# Tuning a nanobody against Right origin-binding protein

The starting design is a nanobody that lies across several helices and the C-terminal tail of its target, Right origin-binding protein from Enterobacterales. Every structure and binding change described here is computed, not measured.

Target sequence: MTTQQYDHLIVTDLVNWIESHIDDKLLIDDVSRQSGYSKWHIQRKFKAVTGKTIASYIRNRKLTRAALALRKTDRRVLDIALSCGFDNQQTFTRMFRKRFGIAPGLYRANADASAQNFIYPI

Starting nanobody: EVQLVESGGGLVQPGRSLTLSCAASGFFYSIYPSGWYRQAPGKQRELVAAIIGKDTLYADSVKGRFTISRDNAKNSIYLQMNSLRPEDTALYYCARTEYVGGKQYIVWGQGTQVTVSS

This is the structural model for those sequences.
């Protein structure tokens, strides 16, 4: 088994663990401890395999969960932001826009308007 | 570079079932939002079902009838289509997506035709 193949197995296992714990507060220390590697080593492996930092992956997954809640529920944007671990709506809106290119309110409106344009947030 | 190959399309009668498969030639990790899209003649391509990690999302028109799934060991995603209707007739595409800096990057398969007709 090549080093690249081994790194893919390690990262795949770690991604599965992160997904099982996505509703928790996850810090790089938690991920490092789970992986058995130092923060530096696991971050390098994760980036090499996925193209993303671990923090960026976790944040993006939480933003995607918020996007799904915007489509599936009528919950207030603030309530969704808080449930996803953001301190306030302003910070959530900025990061959501950076991730998806539009504000959460507009994202919800577009999702309701046309199923044919569903590729927009996912 | 990843390439996506769909299979499992065909001609079926209304009410029947089909399973579509999408195999990747590269790494097709659960970290990438992936899904099935479809395009009927004269219509825009639309999302049918998406999967990222453990989360799934379905178009309203297919909820309860279609199920998306992923098999990481086979580097594949699937679409189980039950209770097919003539309006499900379309070219079905597998896709993998990623957002970088607010821009969406999509890798598409070539598509597999599903025709639902008597």
């Amino acid at each position: 088994m090549t080093t690249q193949q081994y790194d893919h197995l390690i990262v795949t296992d770690l991604v599965n663990w992160i997904e099982s714990h996505i509703d928790d507060k996850l810090l790089i220390d938690d991920v490092s401890r789970q992986s058995g590697y130092s923060k530096w080593h696991i971050q390098r492996k994760f980036k090499a395999v996925t193209g993303k930092t671990i923090a960026s992956y976790i944040r993006n997954r939480k933003l995607t969960r918020a996007a799904l809640a915007l489509r599936k529920t009528d919950r207030r944007v603030l309530d969704i932001a808080l449930s996803c671990g953001f301190d306030n709506q302003q910070t959530f809106t900025r990061m959501f826009r950076k991730r998806f290119g539009i504000a959460p309110g507009l994202y919800r409106a577009n999702a309701d308007a046309s199923a044919q344009n569903f590729i927009y947030p996912i | 570079e990843v390439q996506l190959v769909e299979s499992g399309g065909g001609l079926v009668q209304p009410g029947r079932s089909l399973t579509l498969s999408c195999a990747a030639s590269g790494f097709f990790y659960s970290i990438y939002p992936s899904g099935w899209y479809r395009q009927a003649p004269g219509k825009q391509r639309e999302l049918v079902a998406a999967i990222i990690g453990k989360d799934t999302l379905y178009a309203d028109s297919v909820k309860g009838r279609f199920t998306i799934s992923r098999d990481n060991a086979k580097n594949s995603i699937y679409l189980q289509m039950n209770s097919l209707r003539p309006e499900d007739t379309a070219l079905y595409y597998c896709a993998r997506t990623e957002y970088v800096g607010g821009k969406q990057y999509i890798v598409w398969g070539q598509g597999t035709q599903v025709t639902v007709s008597s």

In the binder's first recognition loop, CDR1, Phe27 and Tyr29 meet target His8, while Ile31 rests against target Val15, Thr50 and Tyr57. In CDR2, Ile52 lies on target Arg61 and Thr64, and Asp55 forms salt bridges with target Arg61 and Arg65. In CDR3, Gln104 hydrogen-bonds to the backbone of target Ile122. Every swap below is made in the binder, on the running best.

## CDR1 and CDR2 against the helices

Round 1 pairs Ile31Val with Thr97Asn. Ile31 sits on its patch around target Tyr57, and Thr97 in CDR3 grazes target Ile122. In this model, the pair appears to leave the binder worse at binding, so the start remains the running best. The variant has no reliable pose, leaving no contacts to explain the loss.

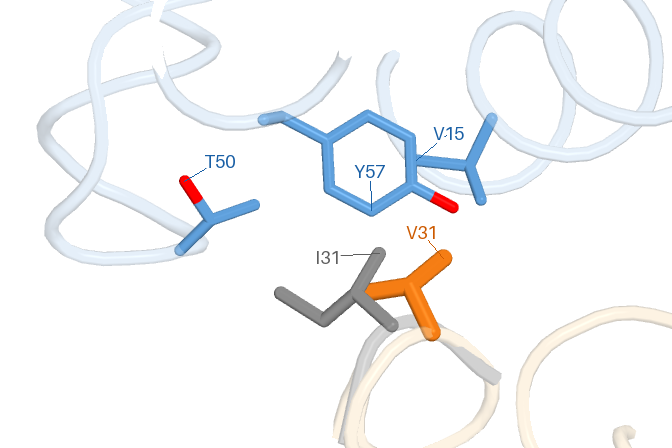
Ile31Val, overlaid on the earlier pose, with the old side chain gray, the new one orange, and target Val15, Thr50 and Tyr57 blue. Each close-up shows one of several predicted models, with close polar atoms joined by dashes; the text counts only contacts that most of the models share.

Round 2 tries Ile52Leu, where the isoleucine touches target Arg61 and Thr64. The computed outcome is strongly positive for binding, and this becomes the running best. Leu52 keeps both contacts, adds a backbone hydrogen bond to target Arg61 and reaches target Ile122. The pose shifts: binder Gln104 loses its hydrogen bond, while binder Ile31, Leu47 and Ala50 gain target Lys52, Tyr120 and Ile122, respectively. Leucine and isoleucine are isomers, so shape probably accounts for the closer fit against the tail.

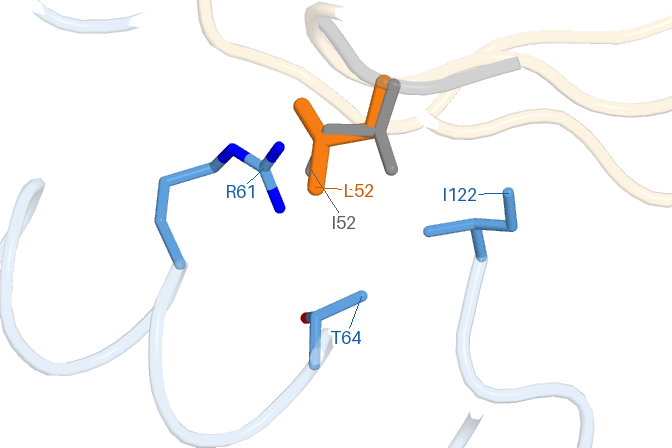
Ile52Leu beside target Arg61, Thr64 and Ile122.

Round 3 combines Ile31Val with Leu52Thr, shrinking the side chains on the target's Tyr57 and Arg61 patches. With both applied, predicted binding is enhanced, and both carry forward. Val31 lets go of target Val15 but keeps Thr50, Lys52 and Tyr57. Thr52 gives up target Arg61 but keeps Thr64 and Ile122. These lost contacts do not explain the gain, and neither swap can be credited alone.

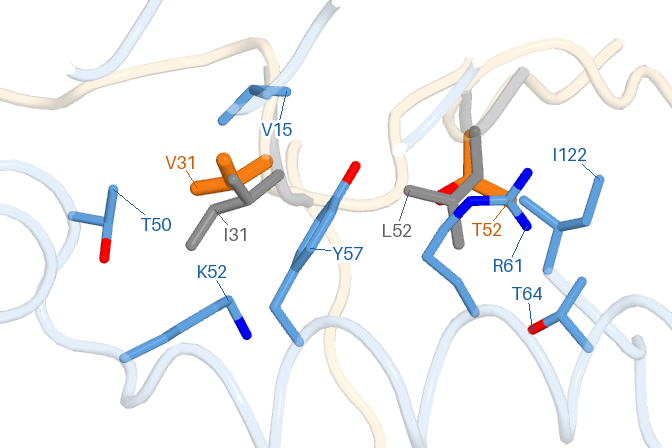
Ile31Val and Leu52Thr among target Val15, Thr50, Lys52, Tyr57, Arg61, Thr64 and Ile122.

Round 4 makes Thr52Ile, Thr97Asn and Val100Ser. Thr52 touches target Thr64 and Ile122, Thr97 skims that same isoleucine, and Val100 has no lasting contact. The model suggests a far worse binder, and the set is dropped. In a different pose, Ile52 engages target Arg61 and Thr64 but misses Ile122, while Asn97 meets target Ile119 and hydrogen-bonds to the Tyr120 backbone. New hydrogen bonds need not add up to a better interface.

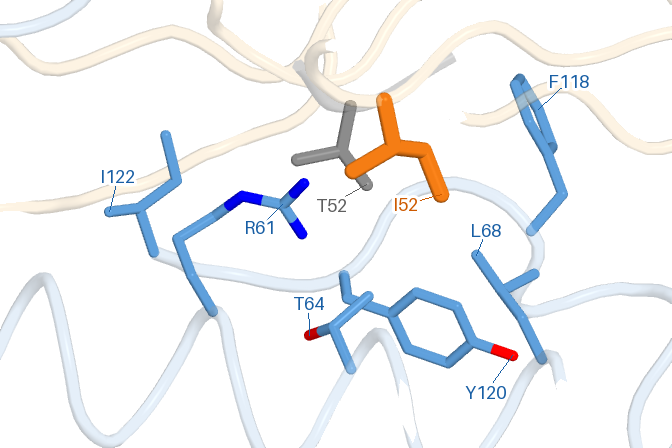
Thr52Ile with target Arg61, Thr64, Leu68, Phe118, Tyr120 and Ile122.

Round 5 repeats Thr52Ile and Val100Ser from the same starting contacts, leaving Thr97 alone. Against the running best, the computed outcome is again strongly negative, so Thr52 stays. Ile52 holds only target Thr64, the pose shifts, and binder Leu47 and Ala50 come off the tail. Since binder position 100 makes no steady contact either way, Ile52 is the likelier cause.

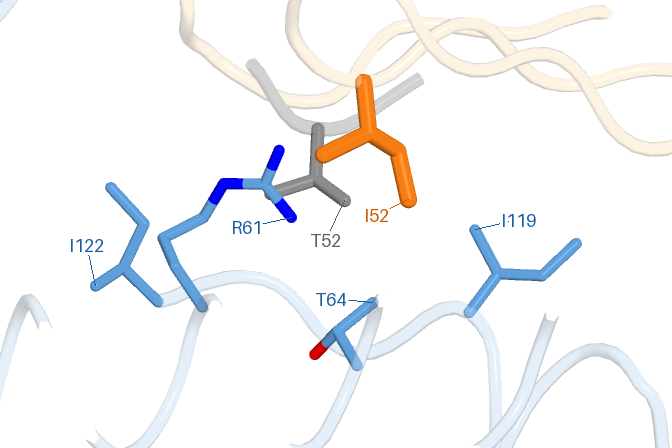
Thr52Ile with target Arg61, Thr64, Ile119 and Ile122.

## The salt bridges and the target's first helix

Round 6 tests Glu98Asp in CDR3, where the glutamate forms a salt bridge with target Lys52. With this swap, binding is expected to be reduced, and Glu98 is kept. The bridge survives, and binder Leu57 even gains target Arg71. The shorter acid may reach the lysine less comfortably, though the contacts do not show this.

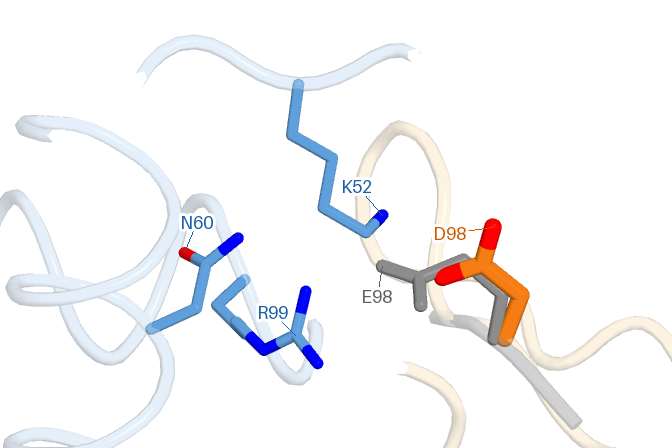
Glu98Asp near target Lys52, Asn60 and Arg99.

Round 7 joins Phe28Val to Asp55Glu. In the running best, Phe28 spreads over target His8, Val11, Thr12, Val49 and Thr50, and Asp55 pairs with target Arg61 and Arg65 while touching Leu68. In this model the variant appears far worse at binding and is set aside. Glu55 preserves both bridges, whereas Val28 only brushes target His8 and Val49. The lost packing may contribute, but the two effects are not separated.

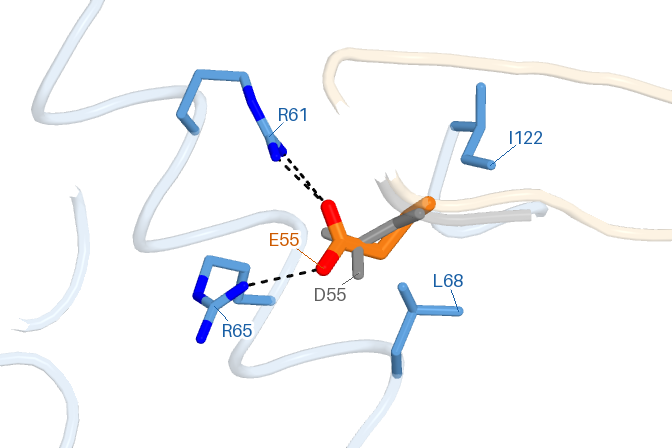
Asp55Glu facing target Arg61, Arg65, Leu68 and Ile122.

Round 8 introduces Ser30Leu and Glu98Trp. Ser30 lightly touches target Val15 and Tyr57, and Glu98 holds its bridge to target Lys52. The computed result is strongly negative for binding, and neither is kept. Leu30 settles on target Thr12 and Val15, but binder Phe28 loses target His8, Val11 and Thr12, and Trp98 finds no stable partner. Crowding in CDR1 and the missing charge pair are both plausible costs.

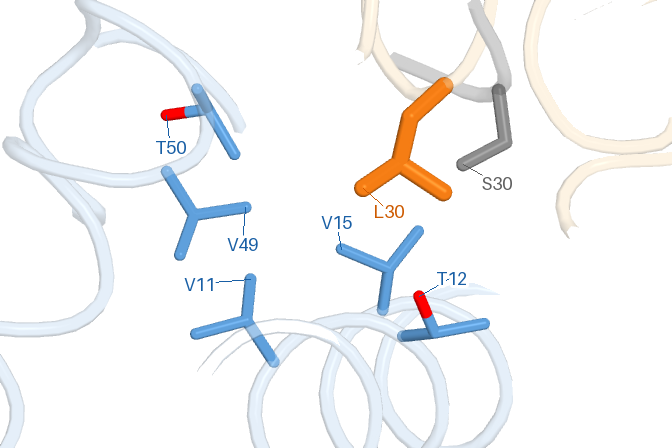
Ser30Leu among target Val11, Thr12, Val15, Val49 and Thr50.

Round 9 brings Phe28Met, Thr52Asp and Gly101Glu. Phe28 covers its broad patch, Thr52 lies on target Thr64 and Ile122, and Gly101 hardly reaches target Lys98 and Arg99. With all three applied, modelled binding is enhanced, giving a new running best.

Met28 touches only target Thr12. Asp52 retains the threonine's partners and adds a salt bridge and backbone hydrogen bond to target Arg61, plus a hydrogen bond to target Thr64. Glu101 leans on target Lys98 and bonds backbone to backbone with it and Arg99. These polar gains may outweigh the lost ring and a new closeness between binder Asp55 and the likewise negative target Glu19, although no swap is isolated.

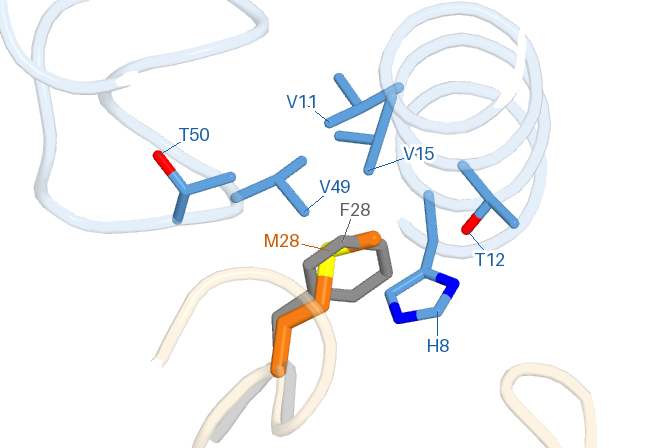
Phe28Met against target His8, Val11, Thr12, Val15, Val49 and Thr50.

## Around target Lys52, Glu19 and Ile122

Round 10 applies Met28Ser, Tyr32Trp and Thr97Tyr. Met28 touches target Thr12, Tyr32 lies along target Lys52, and Thr97 grazes target Ile122. The modelled binder appears much worse at binding, and the running best stands. No dependable pose emerges, so crowding by the two larger rings is only a guess.

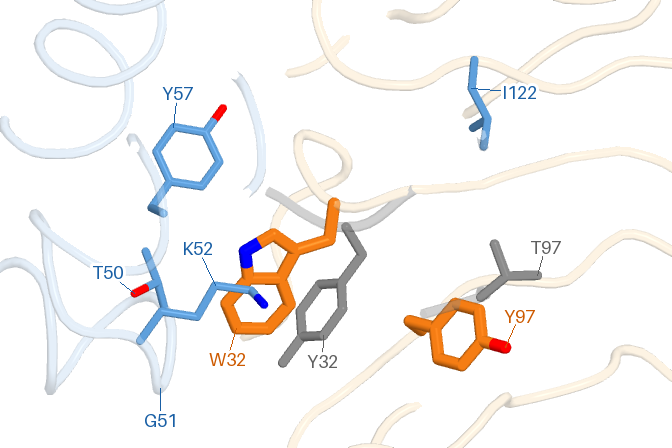
Tyr32Trp and Thr97Tyr, overlaid on the earlier pose, with target Thr50, Gly51, Lys52, Tyr57 and Ile122.

Round 11 is Lys54Arg. The lysine rests on target Glu19, hydrogen-bonds to it through the backbone, and sits near the positive target Arg65. The computed outcome is about flat for binding, so Lys54 stays. Arg54 keeps both interactions with the glutamate, as one might expect when the charge is unchanged and the hydrogen bond uses the main chain.

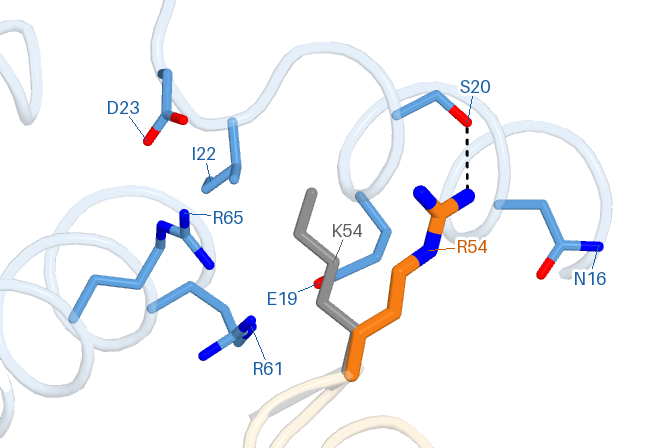
Lys54Arg near target Asn16, Glu19, Asp23, Arg61 and Arg65.

Round 12 couples Val31Gln with Asp52Ala. Val31 now contacts target Val15, Thr50, Lys52 and Tyr57, while Asp52 links target Arg61, Thr64 and Ile122. With these swaps, predicted binding is sharply reduced, and both are discarded. The model cannot place the variant with confidence. Chemically, alanine cannot form the aspartate's salt bridge, and glutamine brings a polar amide to a packing site.

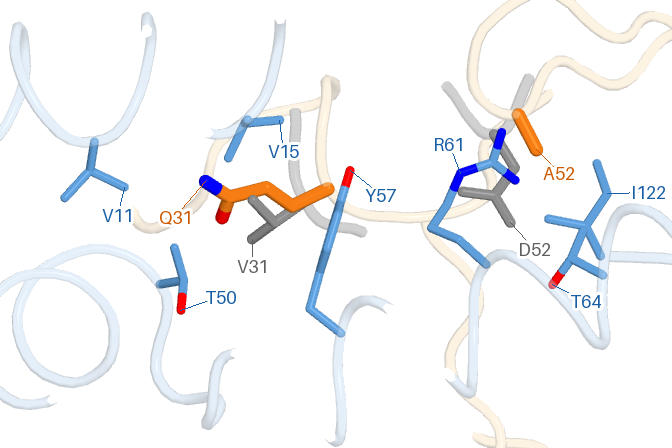
Val31Gln and Asp52Ala with target Val11, Val15, Thr50, Tyr57, Arg61, Thr64 and Ile122.

Round 13 tries Pro33Ser, where the proline only skims target Arg99 and Ile122. In this model, the binder appears no better or worse at binding, and Pro33 remains. Serine makes the same faint contacts, which suggests that the proline ring contributes little here.

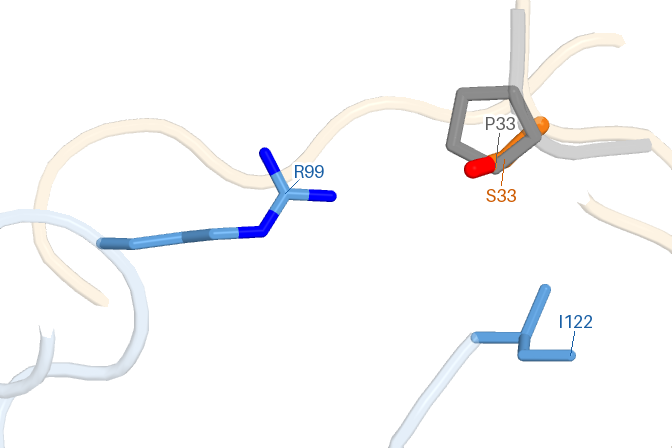
Pro33Ser beside target Arg99 and Ile122.

Round 14 makes Val31Thr, Pro33Leu and Asp55Tyr. Val31 occupies the target's Tyr57 patch, Pro33 is at the margin, and Asp55 bridges target Arg61 and Arg65. Computed against the running best, the outcome is strongly negative for binding, and nothing carries forward. There is no trustworthy pose to inspect. Removing the acid beside two arginines is a reasonable suspect, but either other swap could contribute.

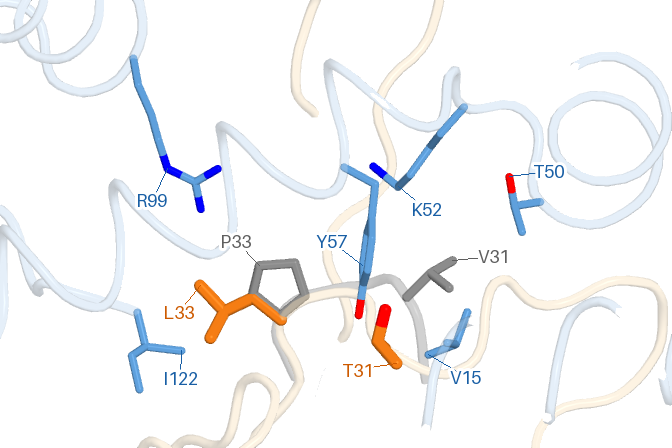
Val31Thr and Pro33Leu, overlaid on the earlier pose, with target Val15, Thr50, Lys52, Tyr57, Arg99 and Ile122.

## Across the helical face, from target His8 to Arg61

Round 15 combines Met28His, Ser30Val and Lys54Glu. Met28 touches target Thr12, Ser30 brushes target Val15 and Tyr57, and Lys54 holds target Glu19. With the three applied, predicted binding is roughly maintained, and the running best is unchanged. His28 hydrogen-bonds to target His8 and touches Val49, and Val30 takes over target Val15 from binder Val31. Glu54 nearly loses target Glu19, so gains in CDR1 may offset a loss in CDR2.

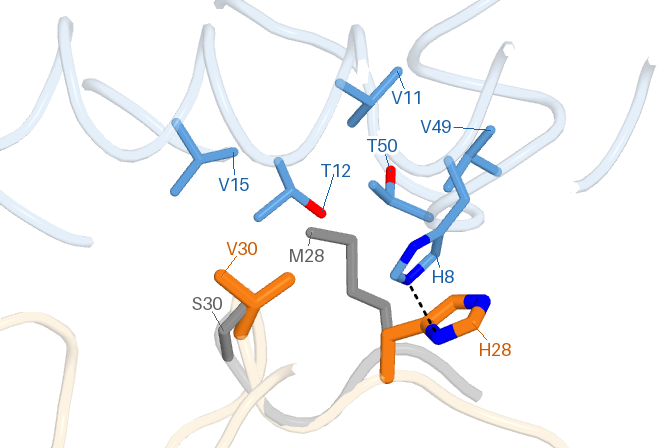
Met28His and Ser30Val against target His8, Val11, Thr12, Val15, Val49 and Thr50.

Round 16 tests Asp52Gly alone, at the junction of target Arg61, Thr64 and Ile122. The model indicates a far worse binder, so Asp52 is retained. Gly52 keeps just a trace of contact with target Arg61, the pose shifts, and binder Met28 and Lys54 lose their packing. The aspartate probably helps position the whole binder, and glycine's flexibility may add to the cost.

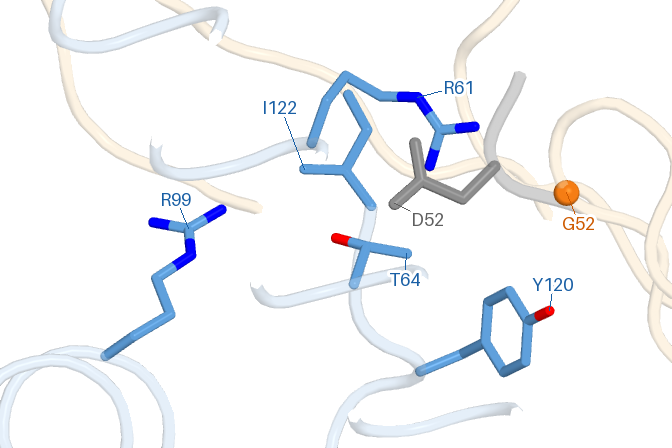
Asp52Gly with target Arg61, Thr64, Arg99, Tyr120 and Ile122.

Round 17 tests Tyr32Gly, where the ring lies along target Lys52. The computed effect on binding is strongly negative, and Tyr32 stays. In a shifted pose, Gly32 merely grazes target Arg61, and binder Val31 also loses target Lys52. The ring likely both covers the lysine's hydrocarbon stem and supports the shape of CDR1.

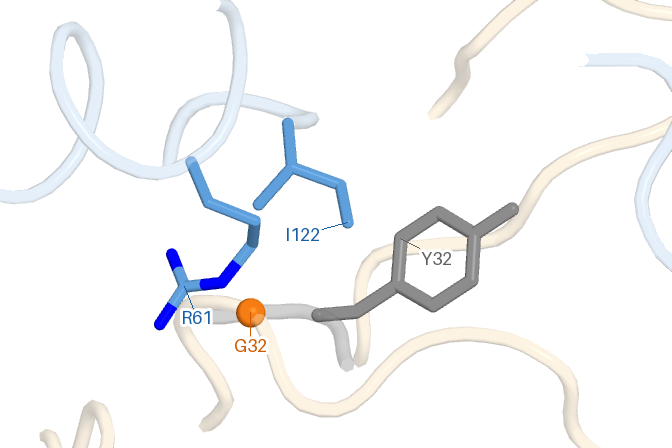
Tyr32Gly, with the old binder overlaid on the new pose, near target Arg61 and Ile122.

Round 18 tries Val31Trp, where valine sits among target Val15, Thr50, Lys52 and Tyr57. With this swap, binding is predicted to be reduced, and Val31 is kept. Trp31 lies on target His8, Val49 and Thr50 instead, and binder Met28 loses target Thr12. The indole seems too large for the valine's site, and new contacts from binder Ser30 and Leu57 apparently do not compensate.

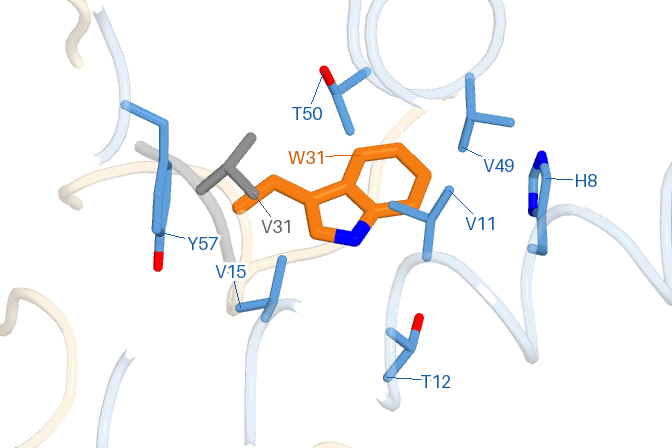
Val31Trp among target His8, Val11, Thr12, Val15, Val49, Thr50 and Tyr57.

## The interface as a whole

The highest-ranked design is the one from round 9, predicted to bind far better than the start and modelled with a confident interface. It differs from the start by Phe28Met, Ile31Val, Ile52Asp and Gly101Glu.

Final nanobody: EVQLVESGGGLVQPGRSLTLSCAASGFMYSVYPSGWYRQAPGKQRELVAAIDGKDTLYADSVKGRFTISRDNAKNSIYLQMNSLRPEDTALYYCARTEYVEGKQYIVWGQGTQVTVSS

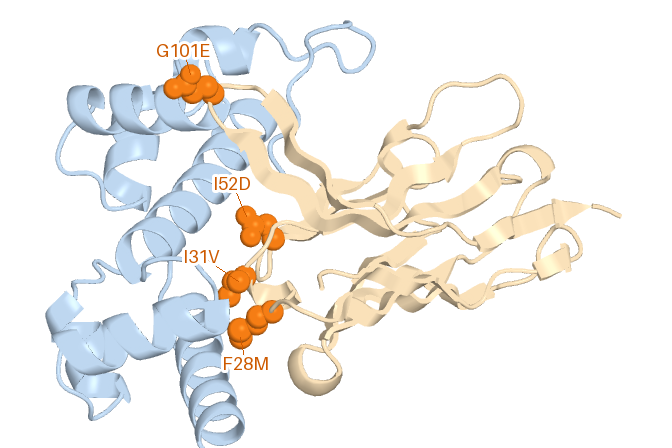
The whole final complex, with the target pale blue, the binder pale orange, and side chains that differ from the start as orange spheres.

In CDR2, the predictions favor a residue at position 52 that touches both target Thr64 and Ile122, as leucine, threonine and aspartate do. Aspartate also pairs with target Arg61, alongside binder Asp55, which bridges target Arg61 and Arg65. In CDR1, they favor a compact hydrophobic residue at 31 and tyrosine at 32, both against target Lys52. In CDR3, they prefer glutamate to aspartate at 98 for that same lysine. The best design also sets binder Tyr99 against target Arg99, Phe100 and Ile119, and pairs the backbone of binder Glu101 and Gly102 with that of target Lys98 to Phe100.

The model is indifferent to serine at binder position 33 and arginine at 54, and it accepts methionine or histidine at 28 in the combinations tried. It argues against glycine at 32 or 52, isoleucine at 52 and tryptophan at 31. Less certainly, since those swaps come in groups, it also argues against removing the acids at 55 and 98.